A binder for this site on methylated-DNA--[protein]-cysteine S-methyltransferase, a DNA repair protein, faces a mixed chemical problem. The surface joins a helix to neighboring loops, and it sets charged and polar groups, which give up water reluctantly, beside hydrocarbon side chains and exposed backbone. The binder here is a nanobody. Nothing is measured experimentally: the structures and the effects on binding are all computational predictions.

Target sequence: MSELSIVSLRDKVYELMAQLPEGKVTTYGDLAAMAGYPYAARQVGQIAHGGPISLPWHRLVNAKGGLATGFPDGQESQRQLLKQDGIICDESYRVIDFDERRWRPKL

Starting nanobody: DVQLQASGGGSVQAGGSLRLSCVASQNLSTDALVGWYRQVPGSQRERVALIFRESAYYAGSVEGRFTISRDNAKNSIYLQMNNLKPEDSAVYYCRAFYGRIYWGQGTQVTVSS

Computed backbone of the complex, before any changes:
Amino acid sequence: MSELSIVSLRDKVYELMAQLPEGKVTTYGDLAAMAGYPYAARQVGQIAHGGPISLPWHRLVNAKGGLATGFPDGQESQRQLLKQDGIICDESYRVIDFDERRWRPKL
Amino acid sequence: DVQLQASGGGSVQAGGSLRLSCVASQNLSTDALVGWYRQVPGSQRERVALIFRESAYYAGSVEGRFTISRDNAKNSIYLQMNNLKPEDSAVYYCRAFYGRIYWGQGTQVTVSS
Repeated sequence: MSELSIVSLRDKVYELMAQLPEGKVTTYGDLAAMAGYPYAARQVGQIAHGGPISLPWHRLVNAKGGLATGFPDGQESQRQLLKQDGIICDESYRVIDFDERRWRPKL
Repeated sequence: DVQLQASGGGSVQAGGSLRLSCVASQNLSTDALVGWYRQVPGSQRERVALIFRESAYYAGSVEGRFTISRDNAKNSIYLQMNNLKPEDSAVYYCRAFYGRIYWGQGTQVTVSS
């Protein structure tokens, strides 16, 4: 990806994360596709790693609903933040009812 | 730890206006994701308005009638509510997210027809 495409992806990812509803999760691939760069899921992960703590990165999960192994302070920290949003994870750090929790915005 | 204090609720007739205020007890980062939520008894708390940096986002039911703003010098977030309807009656809560969630205590808004 070019530097301009990376900036465009980042700005769109930030915009999407700000609007991500309480009680919902999204995936690296879904964010990439919604931002207009469907092949860029790895870059979304890098954006999340360096992203502002004012955005709900704890609601970003993998395609199977699995929590991030590299989440700051570990997957249990991510699980506790999700619980504050009413999102329950199992003992394997996967979102319960993932299909229902997965954000599907209009448009 | 940050405490949020919401105020400005009250009773008004339909078509009236109210302005809600939310004051943080300590400096809240200017980068914080802040917003207003509302809840009627028996329902889930619903998001009304958000502000992140220079951008504001609104629920469709309030767009064009409500305006969220922030005054960083006063550690305050506001919700200007115009053309109020009976269905806007609820307890209103302010919320900030910056690494963790901070909730204000609710302020009641009652709109009579």

Residues are numbered sequentially along each chain, without an antibody numbering scheme. The target's helix presents Tyr14, Glu15, Ala18 and Gln19, while its loops supply Leu20 to Glu22, Pro52 to Pro56, His58 and Arg59. Each design is compared with the parent sequence, meaning the best one so far.

What does Y98K do in the nanobody's CDR3?

Prediction: Computed binding goes down sharply. Tyr98 lies against the target's Ile53 and Ser54, and with lysine there the model cannot place the nanobody reliably. A flexible, charged chain is probably a poor replacement for a broad ring on this loop.

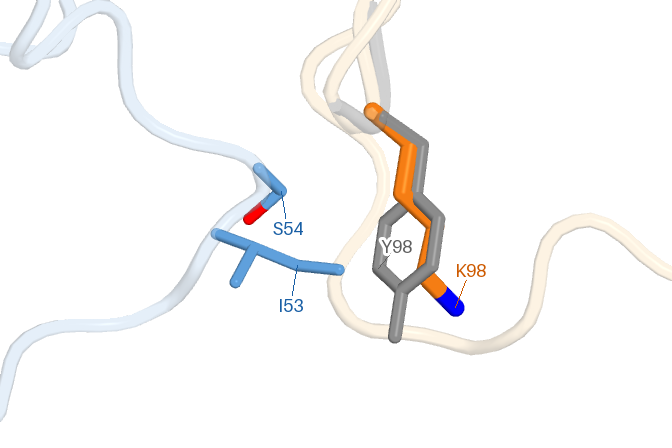
Y98K beside target Ile53 and Ser54, with the old side chain gray, the new one orange and the target's residues blue. These views use one predicted model apiece and draw its polar contacts as dashes; some don't hold up in repeat predictions, and the text doesn't count them.

How does F97Y, one position earlier, compare?

Prediction: Predicted affinity is about the same. Phe97 rests on the target's Ser54, Leu55, Pro56 and His58, and tyrosine keeps all but His58. The added hydroxyl seems tolerated without offering an advantage, and the parent sequence stays.

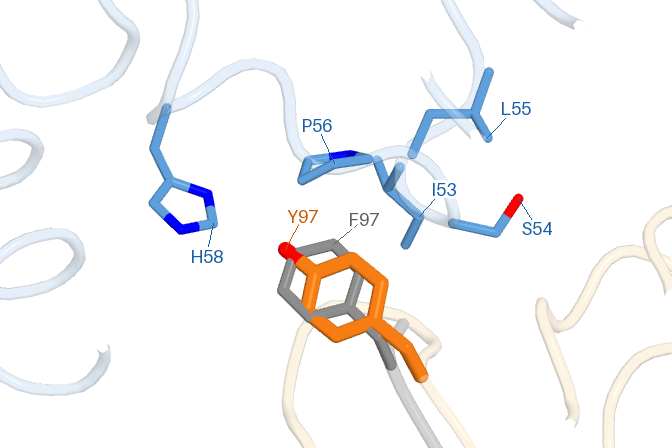
F97Y with target residues Ile53 through Pro56 and His58.

What happens with F52V/Y98R?

Prediction: This design ranks far worse and has no dependable pose. In CDR2, Phe52 spans the target's helix and loop by touching Ala18 and Leu55. Valine may be too short for that, while arginine removes the ring next to Ile53. Either could be responsible.

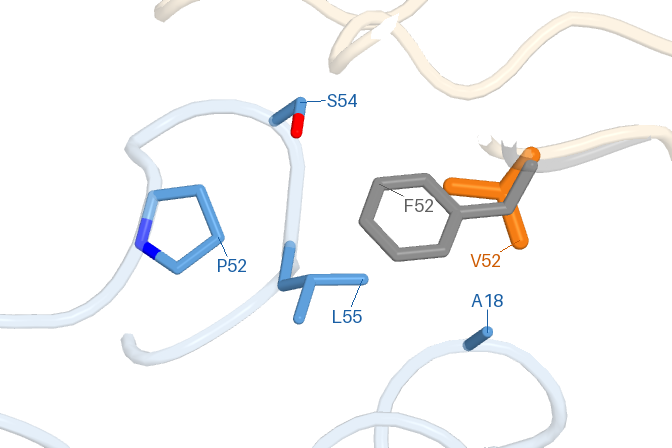
F52V laid onto the parent's pose, near target Ala18 and Leu55.

What about Y57R/Y98F?

Prediction: By the model, the nanobody is much less likely to bind. Tyr57 of CDR2 covers the target's Glu15 and Gln19. Arginine might in principle pair with that glutamate, but no convincing complex emerges. Because position 98 loses its hydroxyl at the same time, the cost cannot be divided between them.

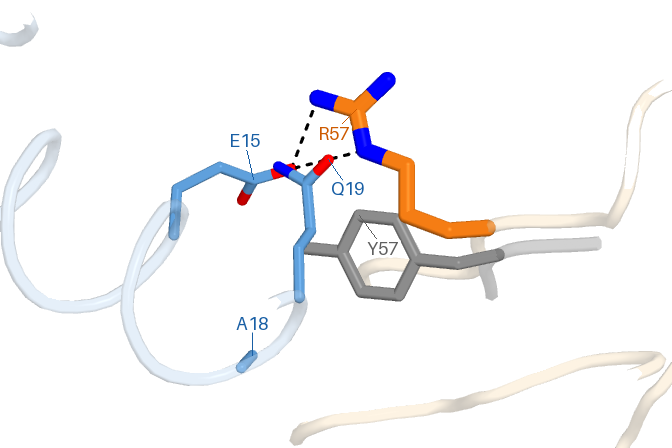
Y57R next to target Glu15, Ala18 and Gln19.

How does the nanobody respond to L33F/L50V?

Prediction: The pair is expected to reduce affinity greatly, and the binding arrangement becomes uncertain. Leu33 in CDR1 and Leu50 in CDR2 both graze the target's Ala18, with Leu33 also brushing Ser54. One side chain grows and the other shrinks, but such light contacts do not explain the size of the loss.

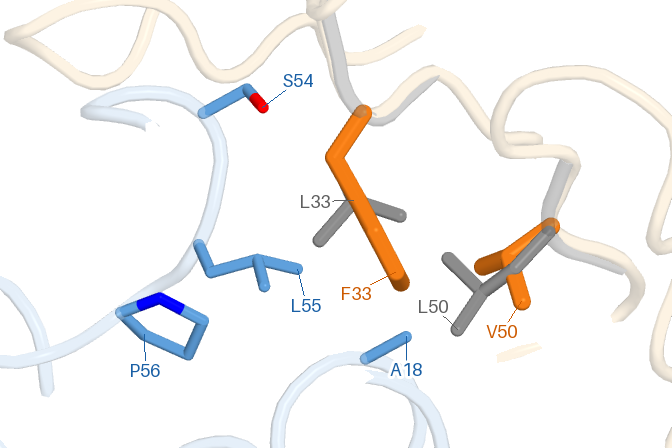
L33F/L50V laid onto the parent's pose, near target Ala18 and Ser54 to Pro56.

What does L50I/Y57F do to CDR2?

Prediction: Computed binding goes up. Where Leu50 only skims the target's Ala18, Ile50 settles against Gln19. Phe57 keeps the tyrosine's contacts with Glu15 and Gln19, so the hydroxyl appears dispensable, and the nanobody's Ser55 gains a hydrogen bond to Glu15. A closer fit along the helix may explain the gain, though neither substitution is tested alone. Both enter the parent sequence.

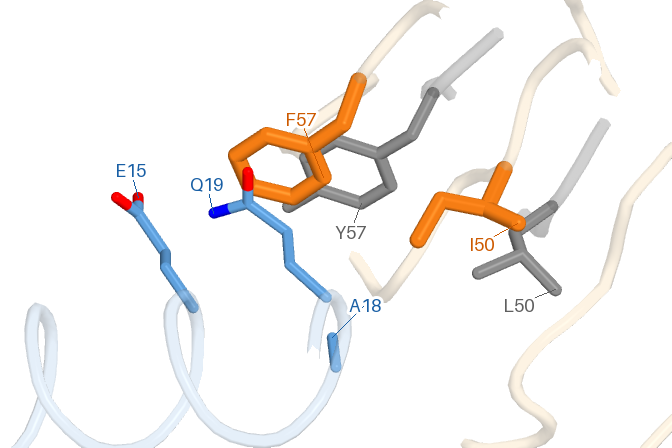
L50I/Y57F against target Glu15, Ala18 and Gln19.

Where does L33I/Y98D land against this parent?

Prediction: It ranks worse. Ile33 keeps the leucine's contact with the target's Ala18 and adds Leu55, but the nanobody's Phe97 loses its own contact with Leu55. Asp98 leaves Ile53 and scarcely reaches Ser54. The thinner coverage of the target loop plausibly outweighs anything gained at position 33.

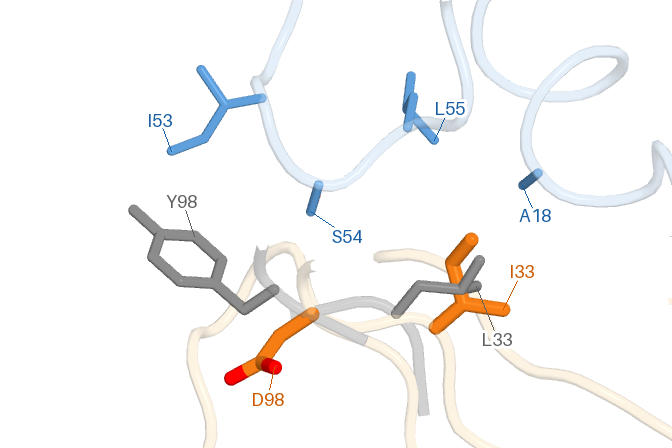
L33I/Y98D with target Ala18, Ile53, Ser54 and Leu55.

What is the effect of L33E/F97A?

Prediction: Predicted affinity is far lower, with no trustworthy pose. Glutamate puts a charge where Leu33 meets the target's nonpolar Ala18, and alanine removes the ring lying on Ser54 and Leu55. Both could plausibly weaken the packing.

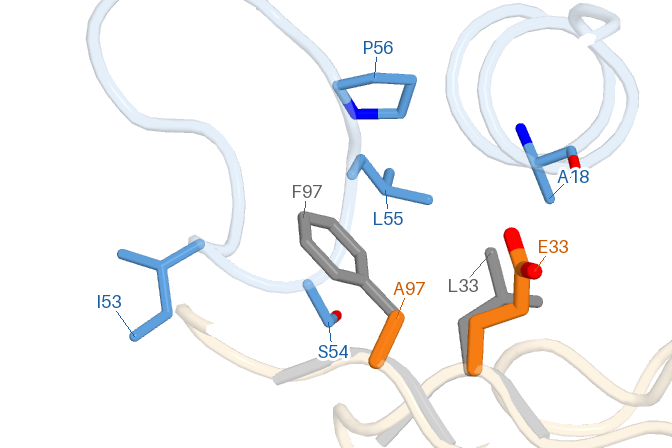
L33E/F97A laid onto the parent's pose, near target Ala18 and Ile53 to Pro56.

And L33D/Y98V?

Prediction: Computed binding falls steeply, and the model settles on no clear complex. Aspartate would be costly to bury beside the target's Ala18, while valine offers Ile53 and Ser54 much less surface than tyrosine does. Their separate effects are unknown.

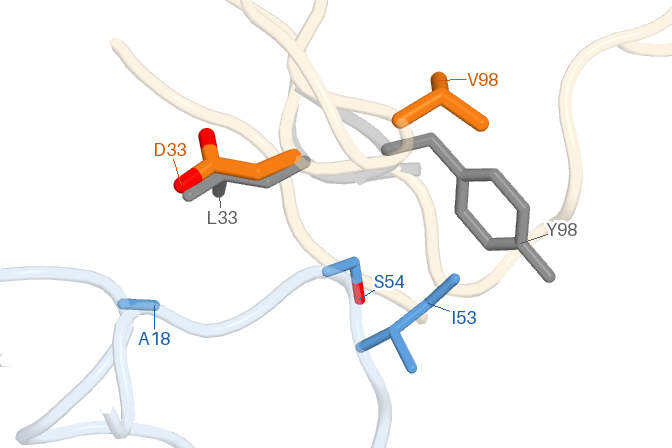
L33D/Y98V laid onto the parent's pose, near target Ala18, Ile53 and Ser54.

How does R53K/S55Q fare in CDR2?

Prediction: The design ranks much worse and cannot be positioned with confidence. In the parent, Arg53 leans on the target's Tyr14 and Ser55 hydrogen-bonds to Glu15. Lysine keeps the charge but lacks arginine's flat end, and glutamine may be too long to preserve the serine's bond.

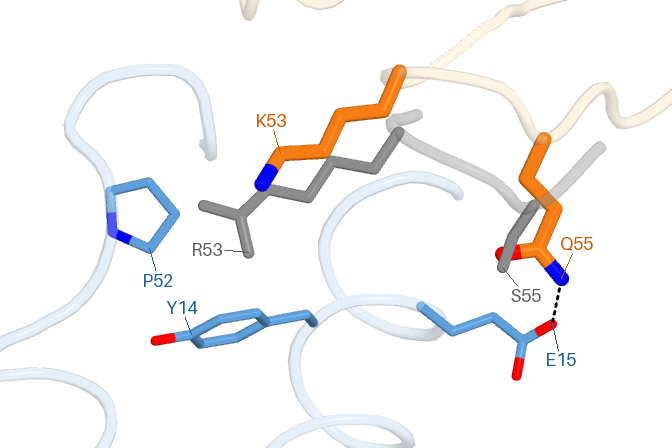
R53K/S55Q beside target Tyr14, Glu15 and Pro52.

What does F57L do on its own?

Prediction: It is expected to reduce affinity substantially, leaving the pose unresolved. Leucine is hydrophobic too, so greasiness alone seems insufficient here. The flat ring of Phe57 probably covers the target's Glu15 and Gln19 side chains in a way a branched chain cannot.

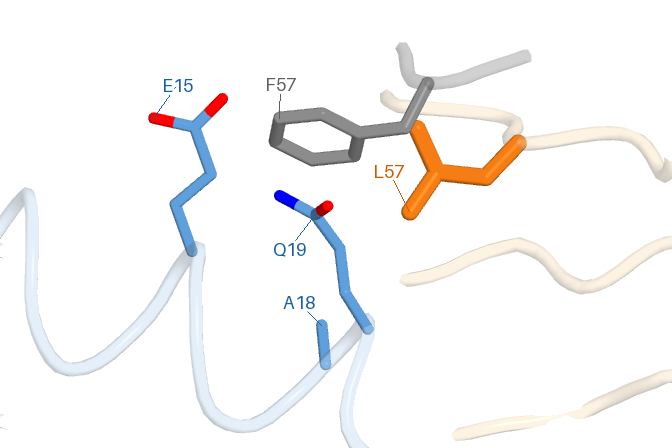
F57L at target Glu15, Ala18 and Gln19.

What comes of F52Y/R95F?

Prediction: Binding is much less likely, by the model, which finds no reliable fit. The parent's Phe52 sits among the target's Tyr14, Ala18 and Leu55, where a hydroxyl may lack room. In CDR3, Arg95 forms a salt bridge with the target's Glu22 that phenylalanine cannot make. Either change might account for the result.

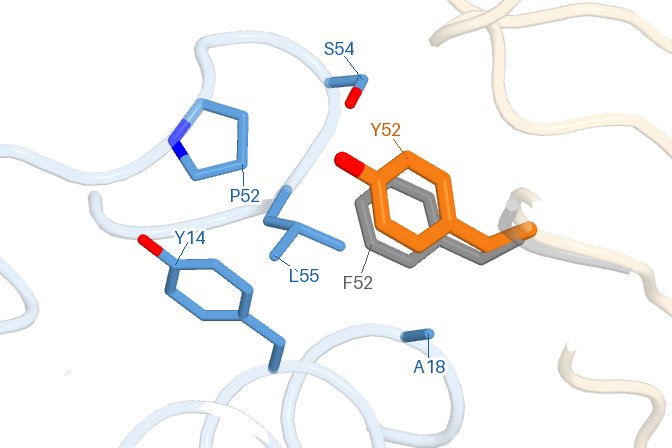
F52Y laid onto the parent's pose, near target Tyr14, Ala18 and Leu55.

How does I50H/F57S rank?

Prediction: Far worse, and without a well-defined complex. Ile50 and Phe57 both press on the target's Gln19, and Phe57 also covers Glu15. Polar replacements might seem suited to these polar partners, but the result suggests that close packing matters more.

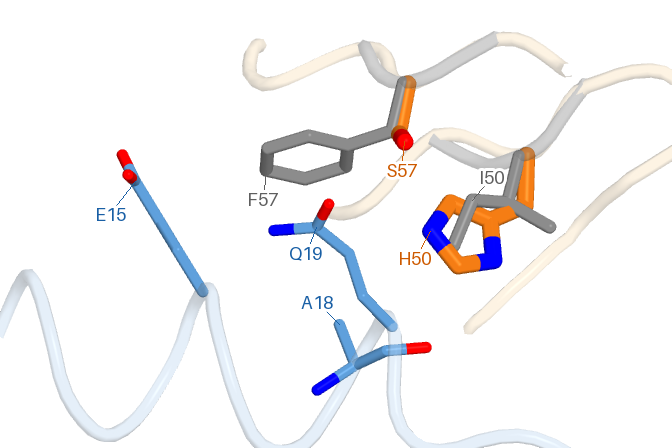
I50H/F57S laid onto the parent's pose, near target Glu15, Ala18 and Gln19.

What follows from A32S/F57R?

Prediction: Predicted affinity drops a long way, and the docking is again uncertain. Ala32 of CDR1 makes only glancing contact with the target's Ser54. Losing the ring over Glu15 and Gln19 is the likelier cause, given F57L, although the serine may contribute.

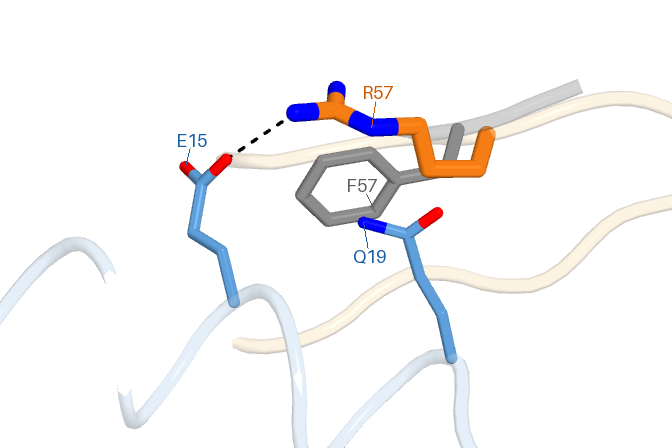
F57R beside target Glu15 and Gln19.

What does the model make of E54K/F97Y?

Prediction: Predicted affinity is higher. Tyr97 retains the target's Ser54 and Leu55 and adds Pro56, which Phe97 does not reach in this parent. The nanobody's position 54, in CDR2, has no lasting target contact as either glutamate or lysine. F97Y alone was neutral in the starting sequence, so the gain could reflect the charge reversal, the altered background or both. The pair is carried forward.

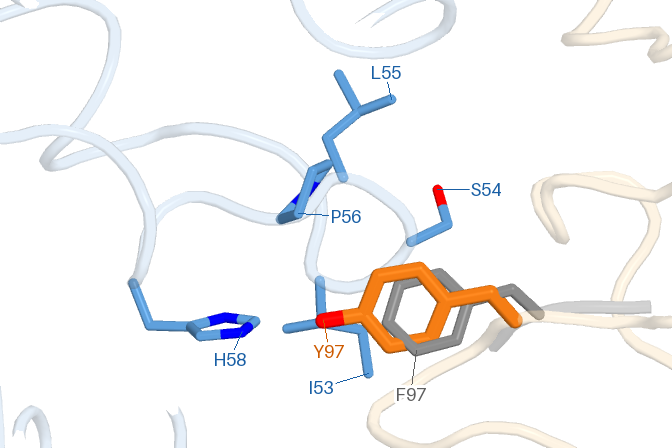
F97Y with target residues Ile53 through Pro56 and His58.

What happens with F57I/G99R?

Prediction: Computed binding goes down heavily, with no credible pose. Isoleucine removes the ring from the target's helix. In CDR3, Gly99 makes a backbone-to-backbone hydrogen bond with the target's Ile53, and adding a large side chain could disturb the loop shape that allows it.

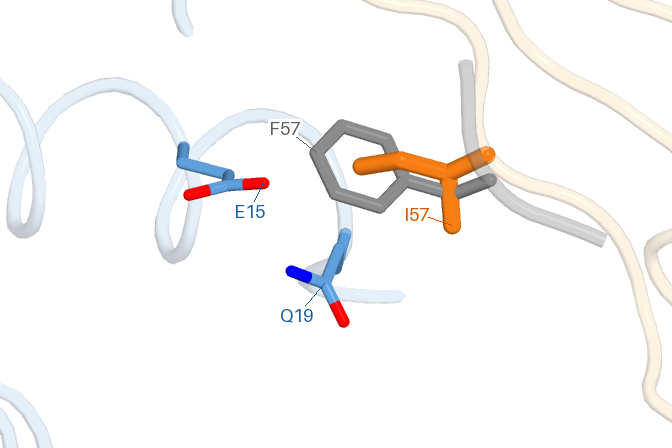
F57I next to target Glu15 and Gln19.

How does I101T, further along CDR3, affect the design?

Prediction: The substitution is expected to enhance affinity, and it is kept. Neither isoleucine nor threonine touches the target consistently. Elsewhere, the nanobody's Asp31 regains a hydrogen bond to the target's Ser54, while its Arg95 comes near the like-charged Arg59 of the target. An indirect effect on loop position is possible, but the contacts do not settle the cause.

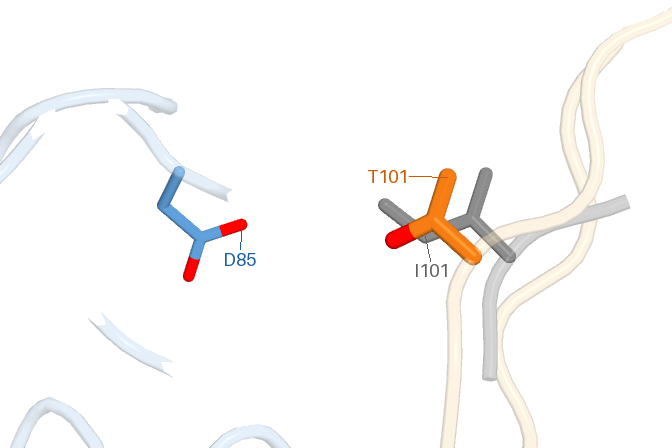
I101T shown with target Asp85.

The best design overall carries L50I/E54K/Y57F/F97Y/I101T. It ranks far better than the starting nanobody, and its interface is predicted with confidence.

Final nanobody: DVQLQASGGGSVQAGGSLRLSCVASQNLSTDALVGWYRQVPGSQRERVAIIFRKSAFYAGSVEGRFTISRDNAKNSIYLQMNNLKPEDSAVYYCRAYYGRTYWGQGTQVTVSS

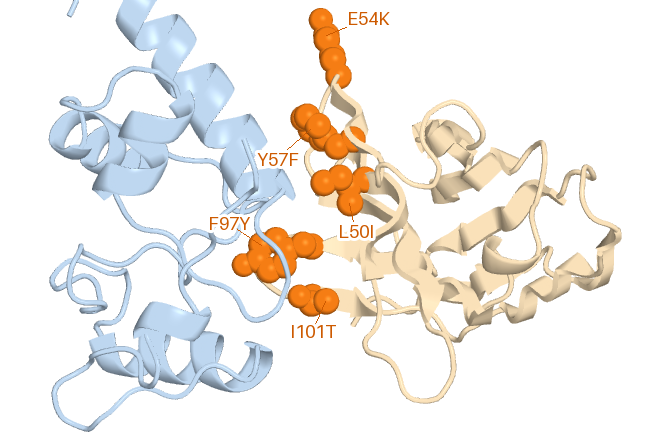
The whole final complex, with the target pale blue, the nanobody pale orange and the side chains that differ from the start as orange spheres.

On the target's helix, the predictions favor close packing edged with hydrogen bonds. The clearest preference is for an aromatic ring at nanobody position 57, over Glu15 and Gln19. The nanobody's Leu33 and Ile50 cover Ala18, and its Phe52 links Tyr14 and Ala18 to Leu55. Around them, its small Ser55 bonds to Glu15, and framework Arg47 bonds to the backbone of Gln19.

On the target's loops, the predictions favor phenylalanine or tyrosine at nanobody position 97, against Ser54 to Pro56, and tyrosine at 98, against Ile53 and Ser54. The best design also keeps Gly99 for the backbone bond to Ile53, Asp31 for hydrogen bonds to Ser54, and Arg95 for the salt bridge to Glu22, despite the target's nearby Arg59.

The substitutions to avoid, by the model, are those that trade the interface rings for aliphatic, small or charged side chains. Acids at position 33 also look unfavorable. Only F57L and Y98K show such losses in isolation, so the warnings drawn from paired substitutions are less certain.